# Minibinder designs against PTS lactose/cellobiose transporter subunit IIA

The target is PTS lactose/cellobiose transporter subunit IIA from Lactobacillaceae.

Target sequence: MTPSNDQLAMQILLAAGQAKQELFHAITVHRQGQALTLQSGRSHLVTAHQAQNQLTARLADQQTSPDILTCHAMDTLMAVESNYELVQALLSESSEV

Starting binder: SNEADRPRMTFRLTADGEVLPISFSDNVSDDEFEEHLEQLRRYVEKFRSAGLSASQIRDHISGIYSDELGVDITIVVDPDAEQ

Backbone model:
């Protein structure tokens, strides 16, 4: 059974939300002195991108524009991805600097 | 931009996932309000089926309507729905 476009959009939102939650948790424990670990949150981003890739490929194949819900889901994922890039750049380990 | 004239509507989201009308601004007709109520019920059903929490549903709906439709939707989440 193939998920609907709305189901894929919801998968994006759920996984992006989980990634954001993990990011804020990682920042909190890092400020308490623990190493910054982004791996668990990044696994949720992979899940979100997999759903987005399925959805965009389907829309491209059908030459169909994304609806409002799909646009919102894609924008949400983009915002969370940008948050990860910023945190990585600001709080990366000294071996990168 | 003219945010003072934006349509405003308020709905209640219960622990059972019901969307109930509360109020709407003077620039919203009864028919327009009812149409949005029906649309919100469909969105809430989809979000709940996907496993989103009531607060996530409130935030996503508010964002969709504000950013995509130019409508201020306020969702009042019952305290029981957060627990």
């Amino acid at each position: 059974m193939t998920p609907s476009n709305d189901q894929l959009a919801m998968q994006i939102l759920l996984a992006a939300g989980q990634a954001k939650q993990e990011l804020f948790h990682a920042i909190t424990v890092h400020r308490q002195g623990q190493a910054l670990t982004l791996q668990s949150g990044r696994s949720h981003l992979v899940t979100a991108h997999q759903a987005q890739n399925q959805l965009t490929a389907r829309l491209a194949d059908q030459q169909t524009s994304p609806d409002i819900l799909t646009c919102h889901a894609m924008d949400t994922l983009m915002a969370v991805e940008s948050n990860y890039e910023l945190v990585q750049a600001l709080l990366s380990e000294s071996s990168e600097v | 931009s003219n945010e003072a004239d934006r349509p405003r509507m308020t709905f209640r989201l219960t622990a059972d996932g019901e969307v109930l009308p509360i109020s709407f601004s003077d620039n919203v007709s009864d028919d327009e309000f009812e149409e949005h109520l029906e649309q919100l019920r469909r969105y809430v059903e989809k979000f709940r089926s996907a496993g989103l929490s009531a607060s996530q549903i409130r935030d996503h709906i508010s964002g969709i309507y504000s950013d995509e439709l130019g409508v201020d939707i306020t969702i009042v989440v019952d305290p029981d729905a957060e627990q």

All structures and outcomes on this page are a structural model's predictions, plausible but not checked by experiment.

## The hydrophobic surface and its polar neighbours

The first design makes the swap H60E. In the starting binder, His60 on helix 2 rests against target Leu13 and hydrogen-bonds to target His72. If H60E is applied, binding is predicted to go down, so the starting binder remains the template, the best design so far and the base for the next swap. The model cannot place this variant reliably, which leaves no new contacts to read. A likely reason for the loss is that a charged carboxylate is a poor substitute for a ring lying against a leucine.

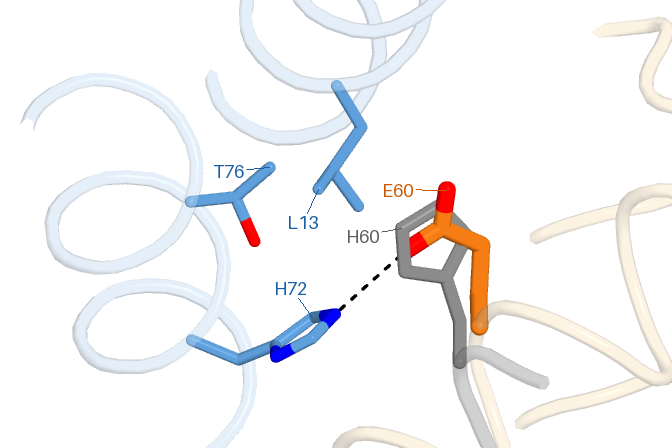
H60E beside target Leu13, His72 and Thr76, with the old side chain in gray, the new one in orange and target residues in blue. Throughout, dashed lines are the polar contacts of just the one model drawn; the description keeps to bonds found in a majority of the models.

Y43F removes the hydroxyl from binder Tyr43, a helix 1 residue that only grazes target Leu69. The modelled interaction gains strength over the template, and Y43F is carried forward. Phe43 lightly brushes target Ile68 and Leu69, and binder Glu68 picks up a contact with target Cys71. The direct contacts stay faint, so the benefit may come from no longer holding a polar hydroxyl next to two hydrophobic side chains.

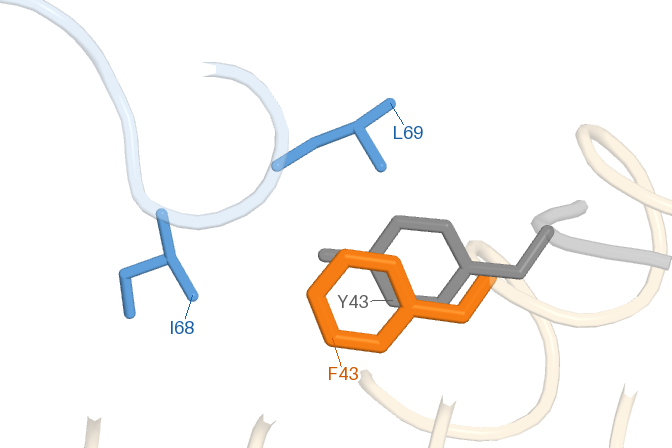
Y43F with target Ile68 and Leu69.

E68Q replaces an acid with an amide on helix 2, where binder Glu68 touches target Cys71 and sits close to the like charge of target Asp75. Introducing E68Q is predicted to leave binding about the same, and the template keeps Glu68. Gln68 hydrogen-bonds to target Asp75 and leans on target Ile68, while binder Phe43 settles against target Leu69. Trading a repulsion for a hydrogen bond looks favorable, and the contacts do not explain why it brings no clear gain here.

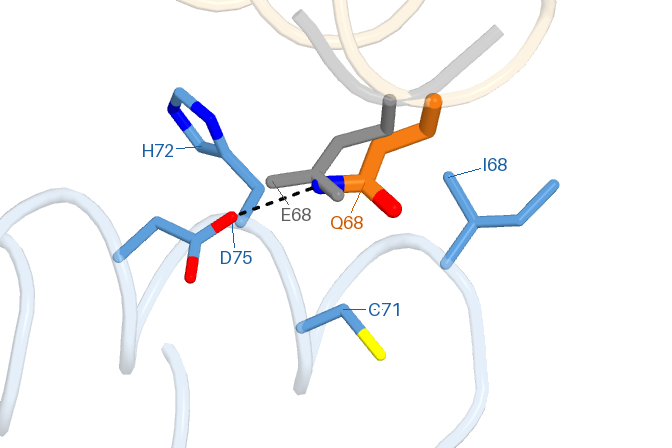
E68Q among target Ile68, Cys71, His72 and Asp75.

L52F changes the loop after helix 1, where binder Leu52 contacts target Leu14. Where this swap is made, predicted affinity climbs, and the design becomes the template. Phe52 keeps the contact with target Leu14 and also reaches target Met10 and Leu13. These residues lie together on one face of a helix, and a broad aromatic ring probably covers that hydrophobic patch more fully than leucine can.

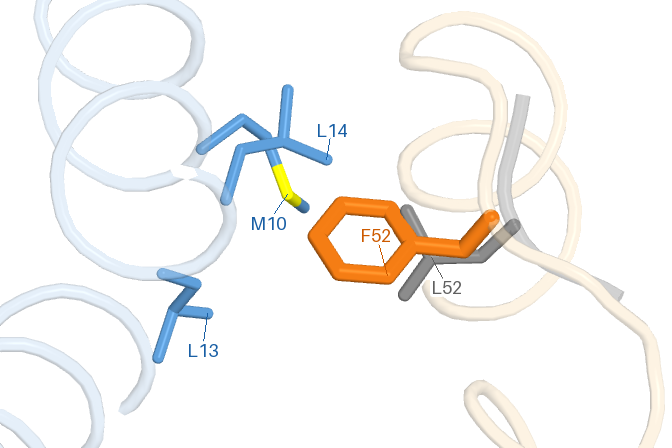
L52F against target Met10, Leu13 and Leu14.

## The contacts from target Asp6 to Leu14

K46R/F52A/H60E alters both helices and the loop. Binder Lys46 on helix 1 forms a salt bridge with target Asp6, and binder Phe52 covers target Met10, Leu13 and Leu14. Binder His60 spans target Leu13 and His72. The predicted result on this target is a large impairment, and the template stands.

Arg46 forms salt bridges with target Asp6 and Asp67 and touches target Leu69, but Ala52 scarcely reaches target Met10. Glu60 stays against target Leu13 without the hydrogen bond, and binder Glu68 leaves target Cys71. The uncovered hydrophobic patch and H60E, already unfavorable alone, plausibly outweigh the added salt bridge, though their shares cannot be separated.

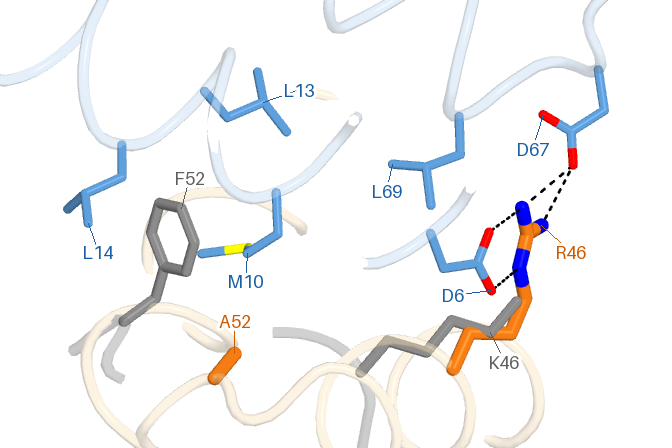
K46R and F52A with target Asp6, Met10, Leu13, Leu14, Asp67 and Leu69.

K46R/A50M/F52M puts long, flexible side chains along the same stretch. It replaces the lysine paired with target Asp6, the helix 1 alanine lying against target Met10, and the ring over target Met10, Leu13 and Leu14. If these swaps are applied together, binding is expected to fall sharply, and none is kept. The model finds no dependable placement for the binder. Crowding at position 50 and loss of the ring at position 52 are both possible causes, but this design isolates neither.

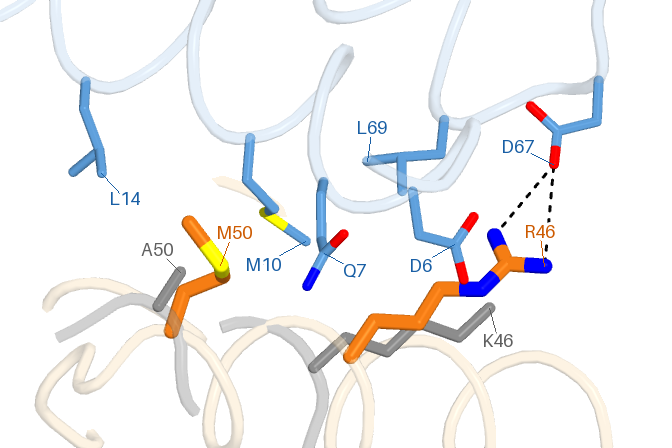
K46R and A50M with target Asp6, Gln7, Met10, Leu14, Asp67 and Leu69.

H60F puts a purely hydrophobic ring in place of binder His60, which touches target Leu13 and hydrogen-bonds to target His72. The computed interaction loses a great deal of strength against the template, so histidine stays. The bound arrangement is too uncertain to give contacts. Since both glutamate and phenylalanine do worse, the site probably needs histidine's combination of a compact, usually neutral ring and hydrogen-bonding nitrogens.

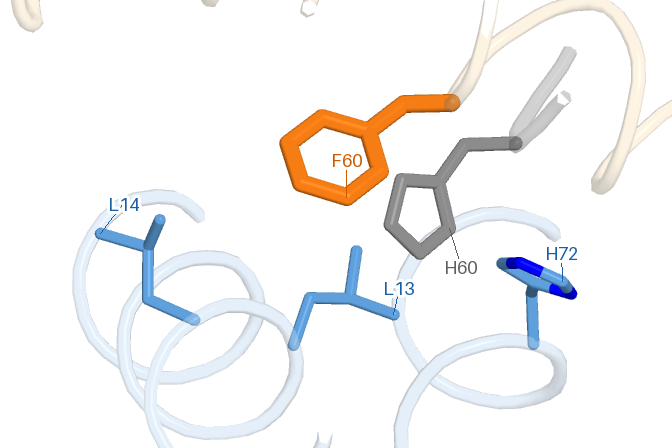
H60F near target Leu13, Leu14 and His72.

## The periphery and the face at target His72 and Asp75

P79E changes binder Pro79, a loop residue near the C-terminus with no lasting contact with the target. Introducing it is predicted to leave binding essentially intact, and the template is unchanged. Glu79 makes no consistent contact either, so the position is probably too far from the interface for the added charge to matter.

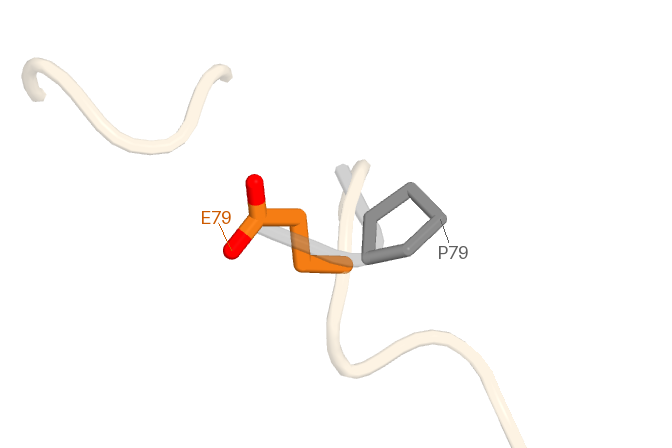
P79E, with no target residue near enough to be drawn.

L40V/E68Q/V71I combines the amide at position 68 with two conservative swaps. Binder Leu40 on helix 1 and Val71 in a loop do not regularly meet the target, while binder Glu68 lies against target Ile68, Cys71 and His72, close to Asp75. With all three swaps made, modelled affinity climbs, and all three enter the template.

Gln68 touches target Ile68 and hydrogen-bonds to target Asp75, and binder Ile64 gains a contact with target Ile68. Val40 and Ile71 remain off the interface. E68Q alone makes little difference on the earlier template, so it cannot simply take the credit. The other swaps may adjust the binder's internal packing in a way that complements it.

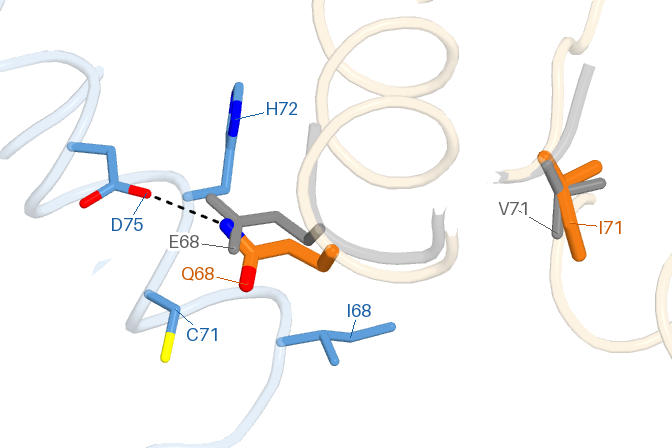
E68Q and V71I with target Ile68, Cys71, His72 and Asp75.

H60E is now made on the updated template, where binder His60 still meets target Leu13 and hydrogen-bonds to target His72. The prediction is a probable impairment, and the swap is dropped. Glu60 keeps both interactions, and binder Gln68 gains a contact with target Cys71, but binder Phe47 loses target Leu69. A hydrogen bond at position 60 is evidently not enough, perhaps because partly burying a negative charge costs more than the bond returns.

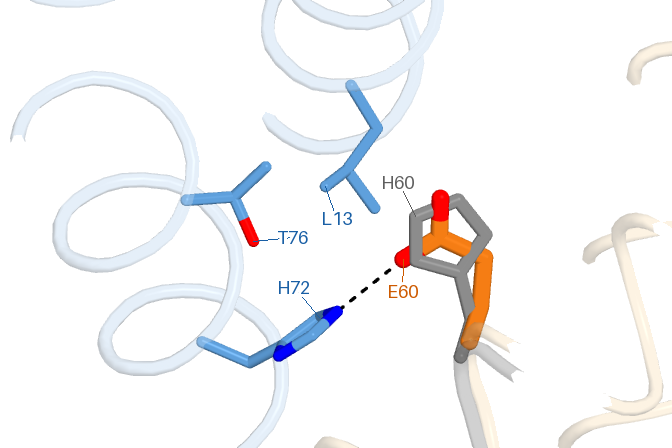
H60E on the updated template, with target Leu13, His72 and Thr76.

## The hydrophobic centre

A50R puts a long, charged side chain in place of binder Ala50, whose methyl group sits against target Met10. If A50R is applied, predicted binding goes down, and the template keeps alanine. Arg50 still touches target Met10 and adds hydrogen bonds to target Gln11 and the backbone of target Gln7. However, binder Phe47 loses target Leu69 and binder Phe52 loses target Met10. The new polar contacts seem to come at the expense of more valuable aromatic packing.

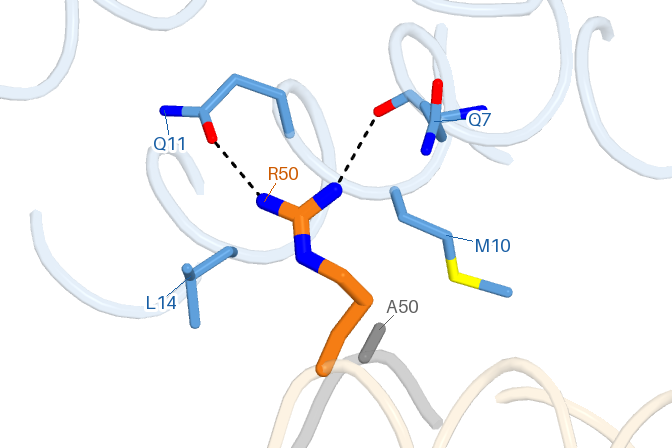
A50R with target Gln7, Met10, Gln11 and Leu14.

F47H changes binder Phe47, the helix 1 ring that contacts target Met10, Leu13 and Leu69. The variant's predicted interaction is far weaker than the template's, and it is set aside. No trustworthy complex emerges from the model. Phe47 links hydrophobic residues from two helical stretches of the target, and a smaller, polar ring probably fills that space poorly.

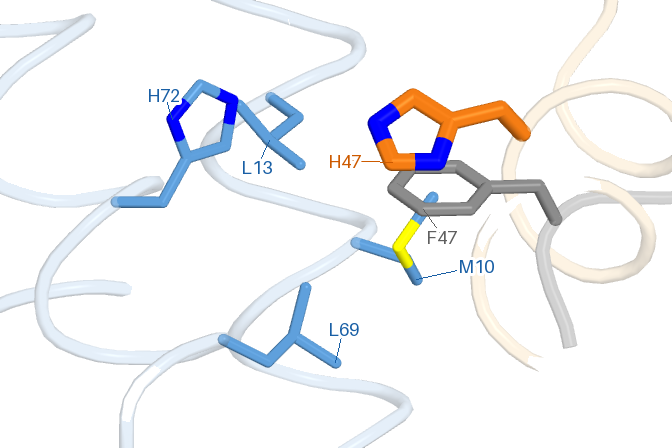
F47H among target Met10, Leu13, Leu69 and His72.

I64S places a small hydroxyl-bearing residue on helix 2, where binder Ile64 rests on target Ile68 and His72. Introducing I64S is expected to lower binding greatly, so isoleucine stays. The model does not settle on a binding position. Serine likely lacks the bulk and hydrophobic surface needed to seat this helix on the target.

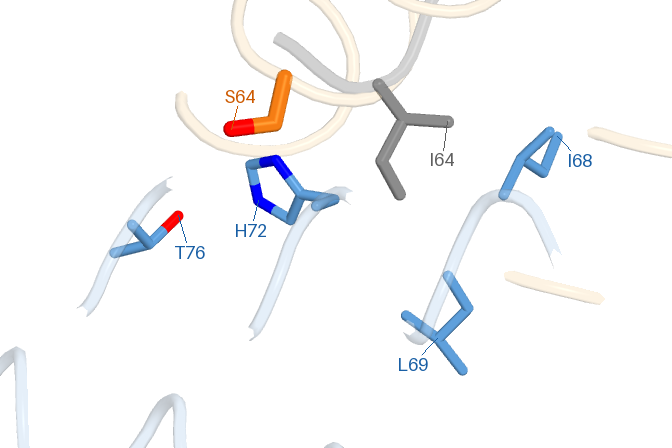
I64S laid onto the template's pose, with target Ile68, Leu69, His72 and Thr76.

F43K replaces binder Phe43, which in this template lies against target Ile68. Where F43K is made, computed affinity drops steeply, and the swap is not kept. Lys43 still touches target Ile68, so the contacts alone do not explain the drop. Phenylalanine outperforms both tyrosine and lysine here, which suggests a site that disfavors polar groups, and a charge especially.

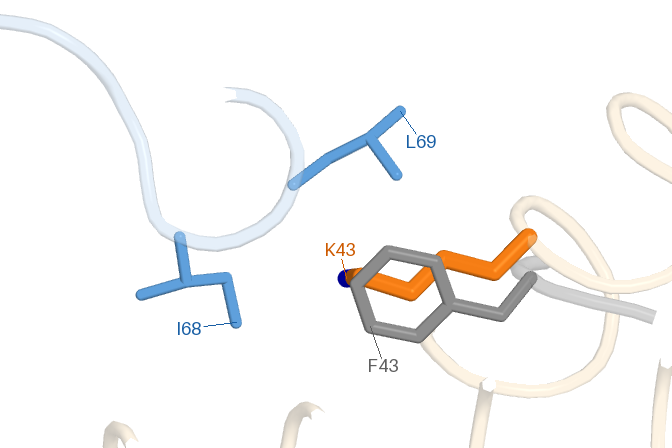
F43K beside target Ile68 and Leu69.

## The flanks at target Ile68 and Met10

Q39W/K46W/Q68H brings in three aromatic rings. On the binder, Gln39 of helix 1 skims target Ile68, Lys46 pairs with target Asp6, and Gln68 touches target Ile68 while hydrogen-bonding to target Asp75. The model points to a severe impairment, and the template stays as it is. The variant's placement is too doubtful to show new contacts. The bulk of two tryptophans or the removal of the salt bridge could be responsible, but no single swap can be blamed.

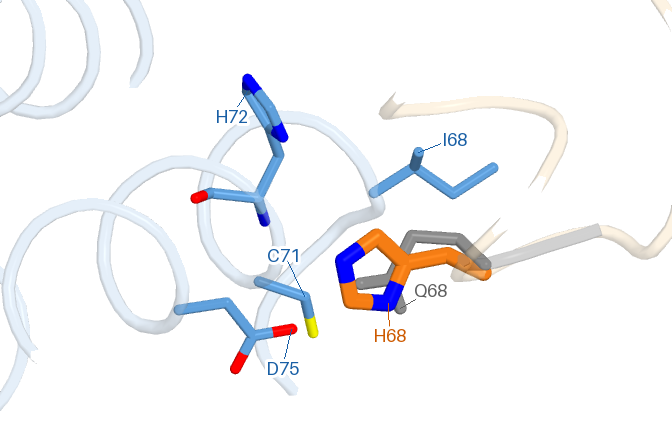
Q68H with target Ile68, Cys71, His72 and Asp75.

L69F enlarges binder Leu69, a helix 2 residue in contact with target Ile68. If it is applied, modelled binding goes down, and leucine is retained. Phe69 still meets target Ile68, but binder Ile64 loses its contact with that residue and binder Gln68 loses its hydrogen bond to target Asp75. The ring reaches no new partner and appears to displace its neighbours.

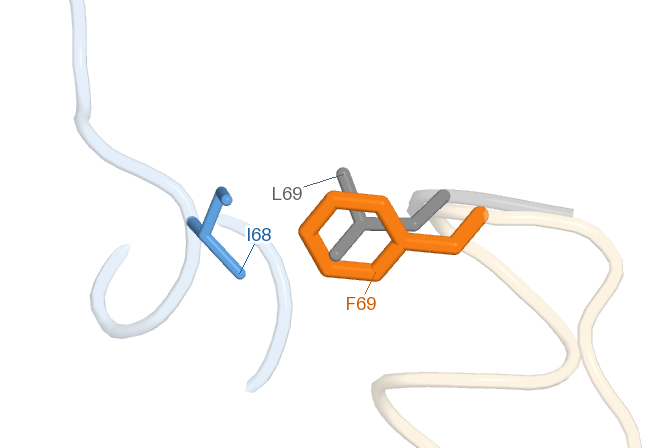
L69F next to target Ile68.

F52R/S62A/S66R replaces binder Phe52, the ring over target Met10, Leu13 and Leu14, along with two helix 2 serines that make no persistent target contact. Introducing these swaps is predicted to lower binding by a wide margin, and none is carried forward. The model gives no reliable bound structure. A charged arginine on the hydrophobic patch is the most obvious suspect, although the serine swaps are not tested separately.

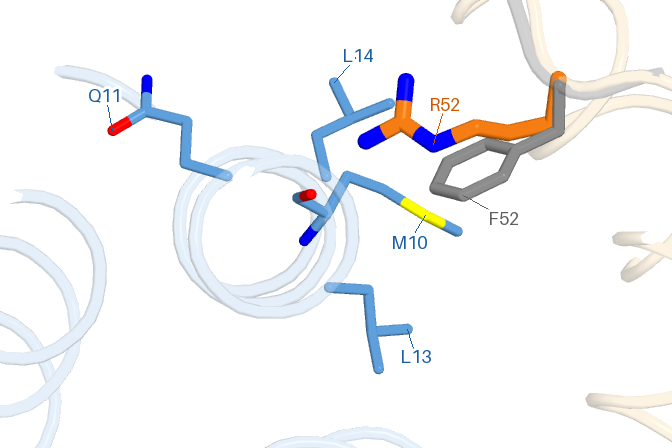
F52R laid onto the template's pose, with target Met10, Gln11, Leu13 and Leu14.

A50I adds branched hydrophobic bulk where binder Ala50 meets target Met10. The modelled interaction loses a great deal of strength against the template, and alanine stays. Ile50 reaches target Met10 and Leu14, binder Phe43 gains target Leu69, and binder Lys46 gains target Met10. Yet binder Phe47 loses target Leu69 and binder Phe52 loses target Met10, just as with A50R. The same losses from such different side chains suggest that size is the problem at position 50.

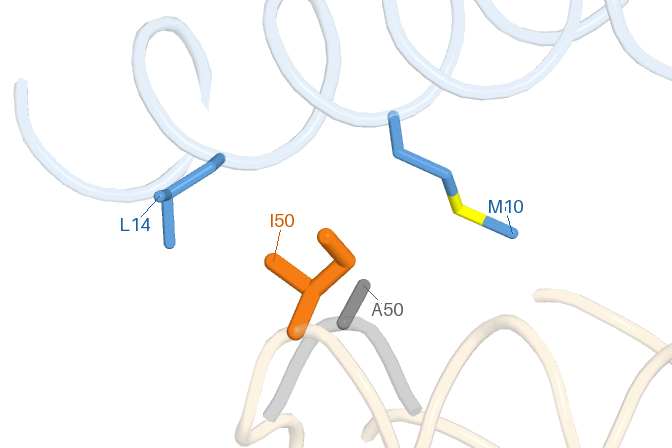
A50I with target Met10 and Leu14.

## The interface as a whole

The best design overall is L40V/Y43F/L52F/E68Q/V71I. It is predicted to bind far better than the starting binder, and its interface is modelled with confidence.

Final binder: SNEADRPRMTFRLTADGEVLPISFSDNVSDDEFEEHLEQVRRFVEKFRSAGFSASQIRDHISGIYSDQLGIDITIVVDPDAEQ

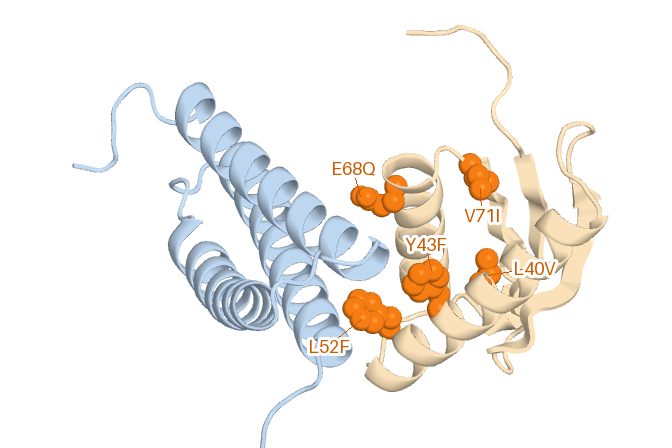
The whole final complex, with the target in pale blue, the binder in pale orange and the side chains that differ from the start as orange spheres.

The predictions favor a binder that closely covers target Met10, Leu13, Leu14, Ile68 and Leu69 with hydrophobic side chains. On the binder, that means phenylalanine at positions 43, 47 and 52, isoleucine at 64 and leucine at 69. Position 50 does best as alanine, which seems to leave room for the neighbouring rings.

Among the polar contacts, the predictions most clearly favor binder His60, against target Leu13 and His72. The best design also pairs binder Lys46 with target Asp6 and binder Gln68 with target Asp75. The case for those two is less direct, since Lys46 is never swapped alone and Gln68 is part of a gain only alongside Val40 and Ile71.

The predictions disfavor polar or charged residues at the binder's hydrophobic positions, glutamate or phenylalanine at 60, and extra bulk at 50 or 69. Added hydrogen bonds and salt bridges are not expected to help when the aromatic packing is disturbed along the way.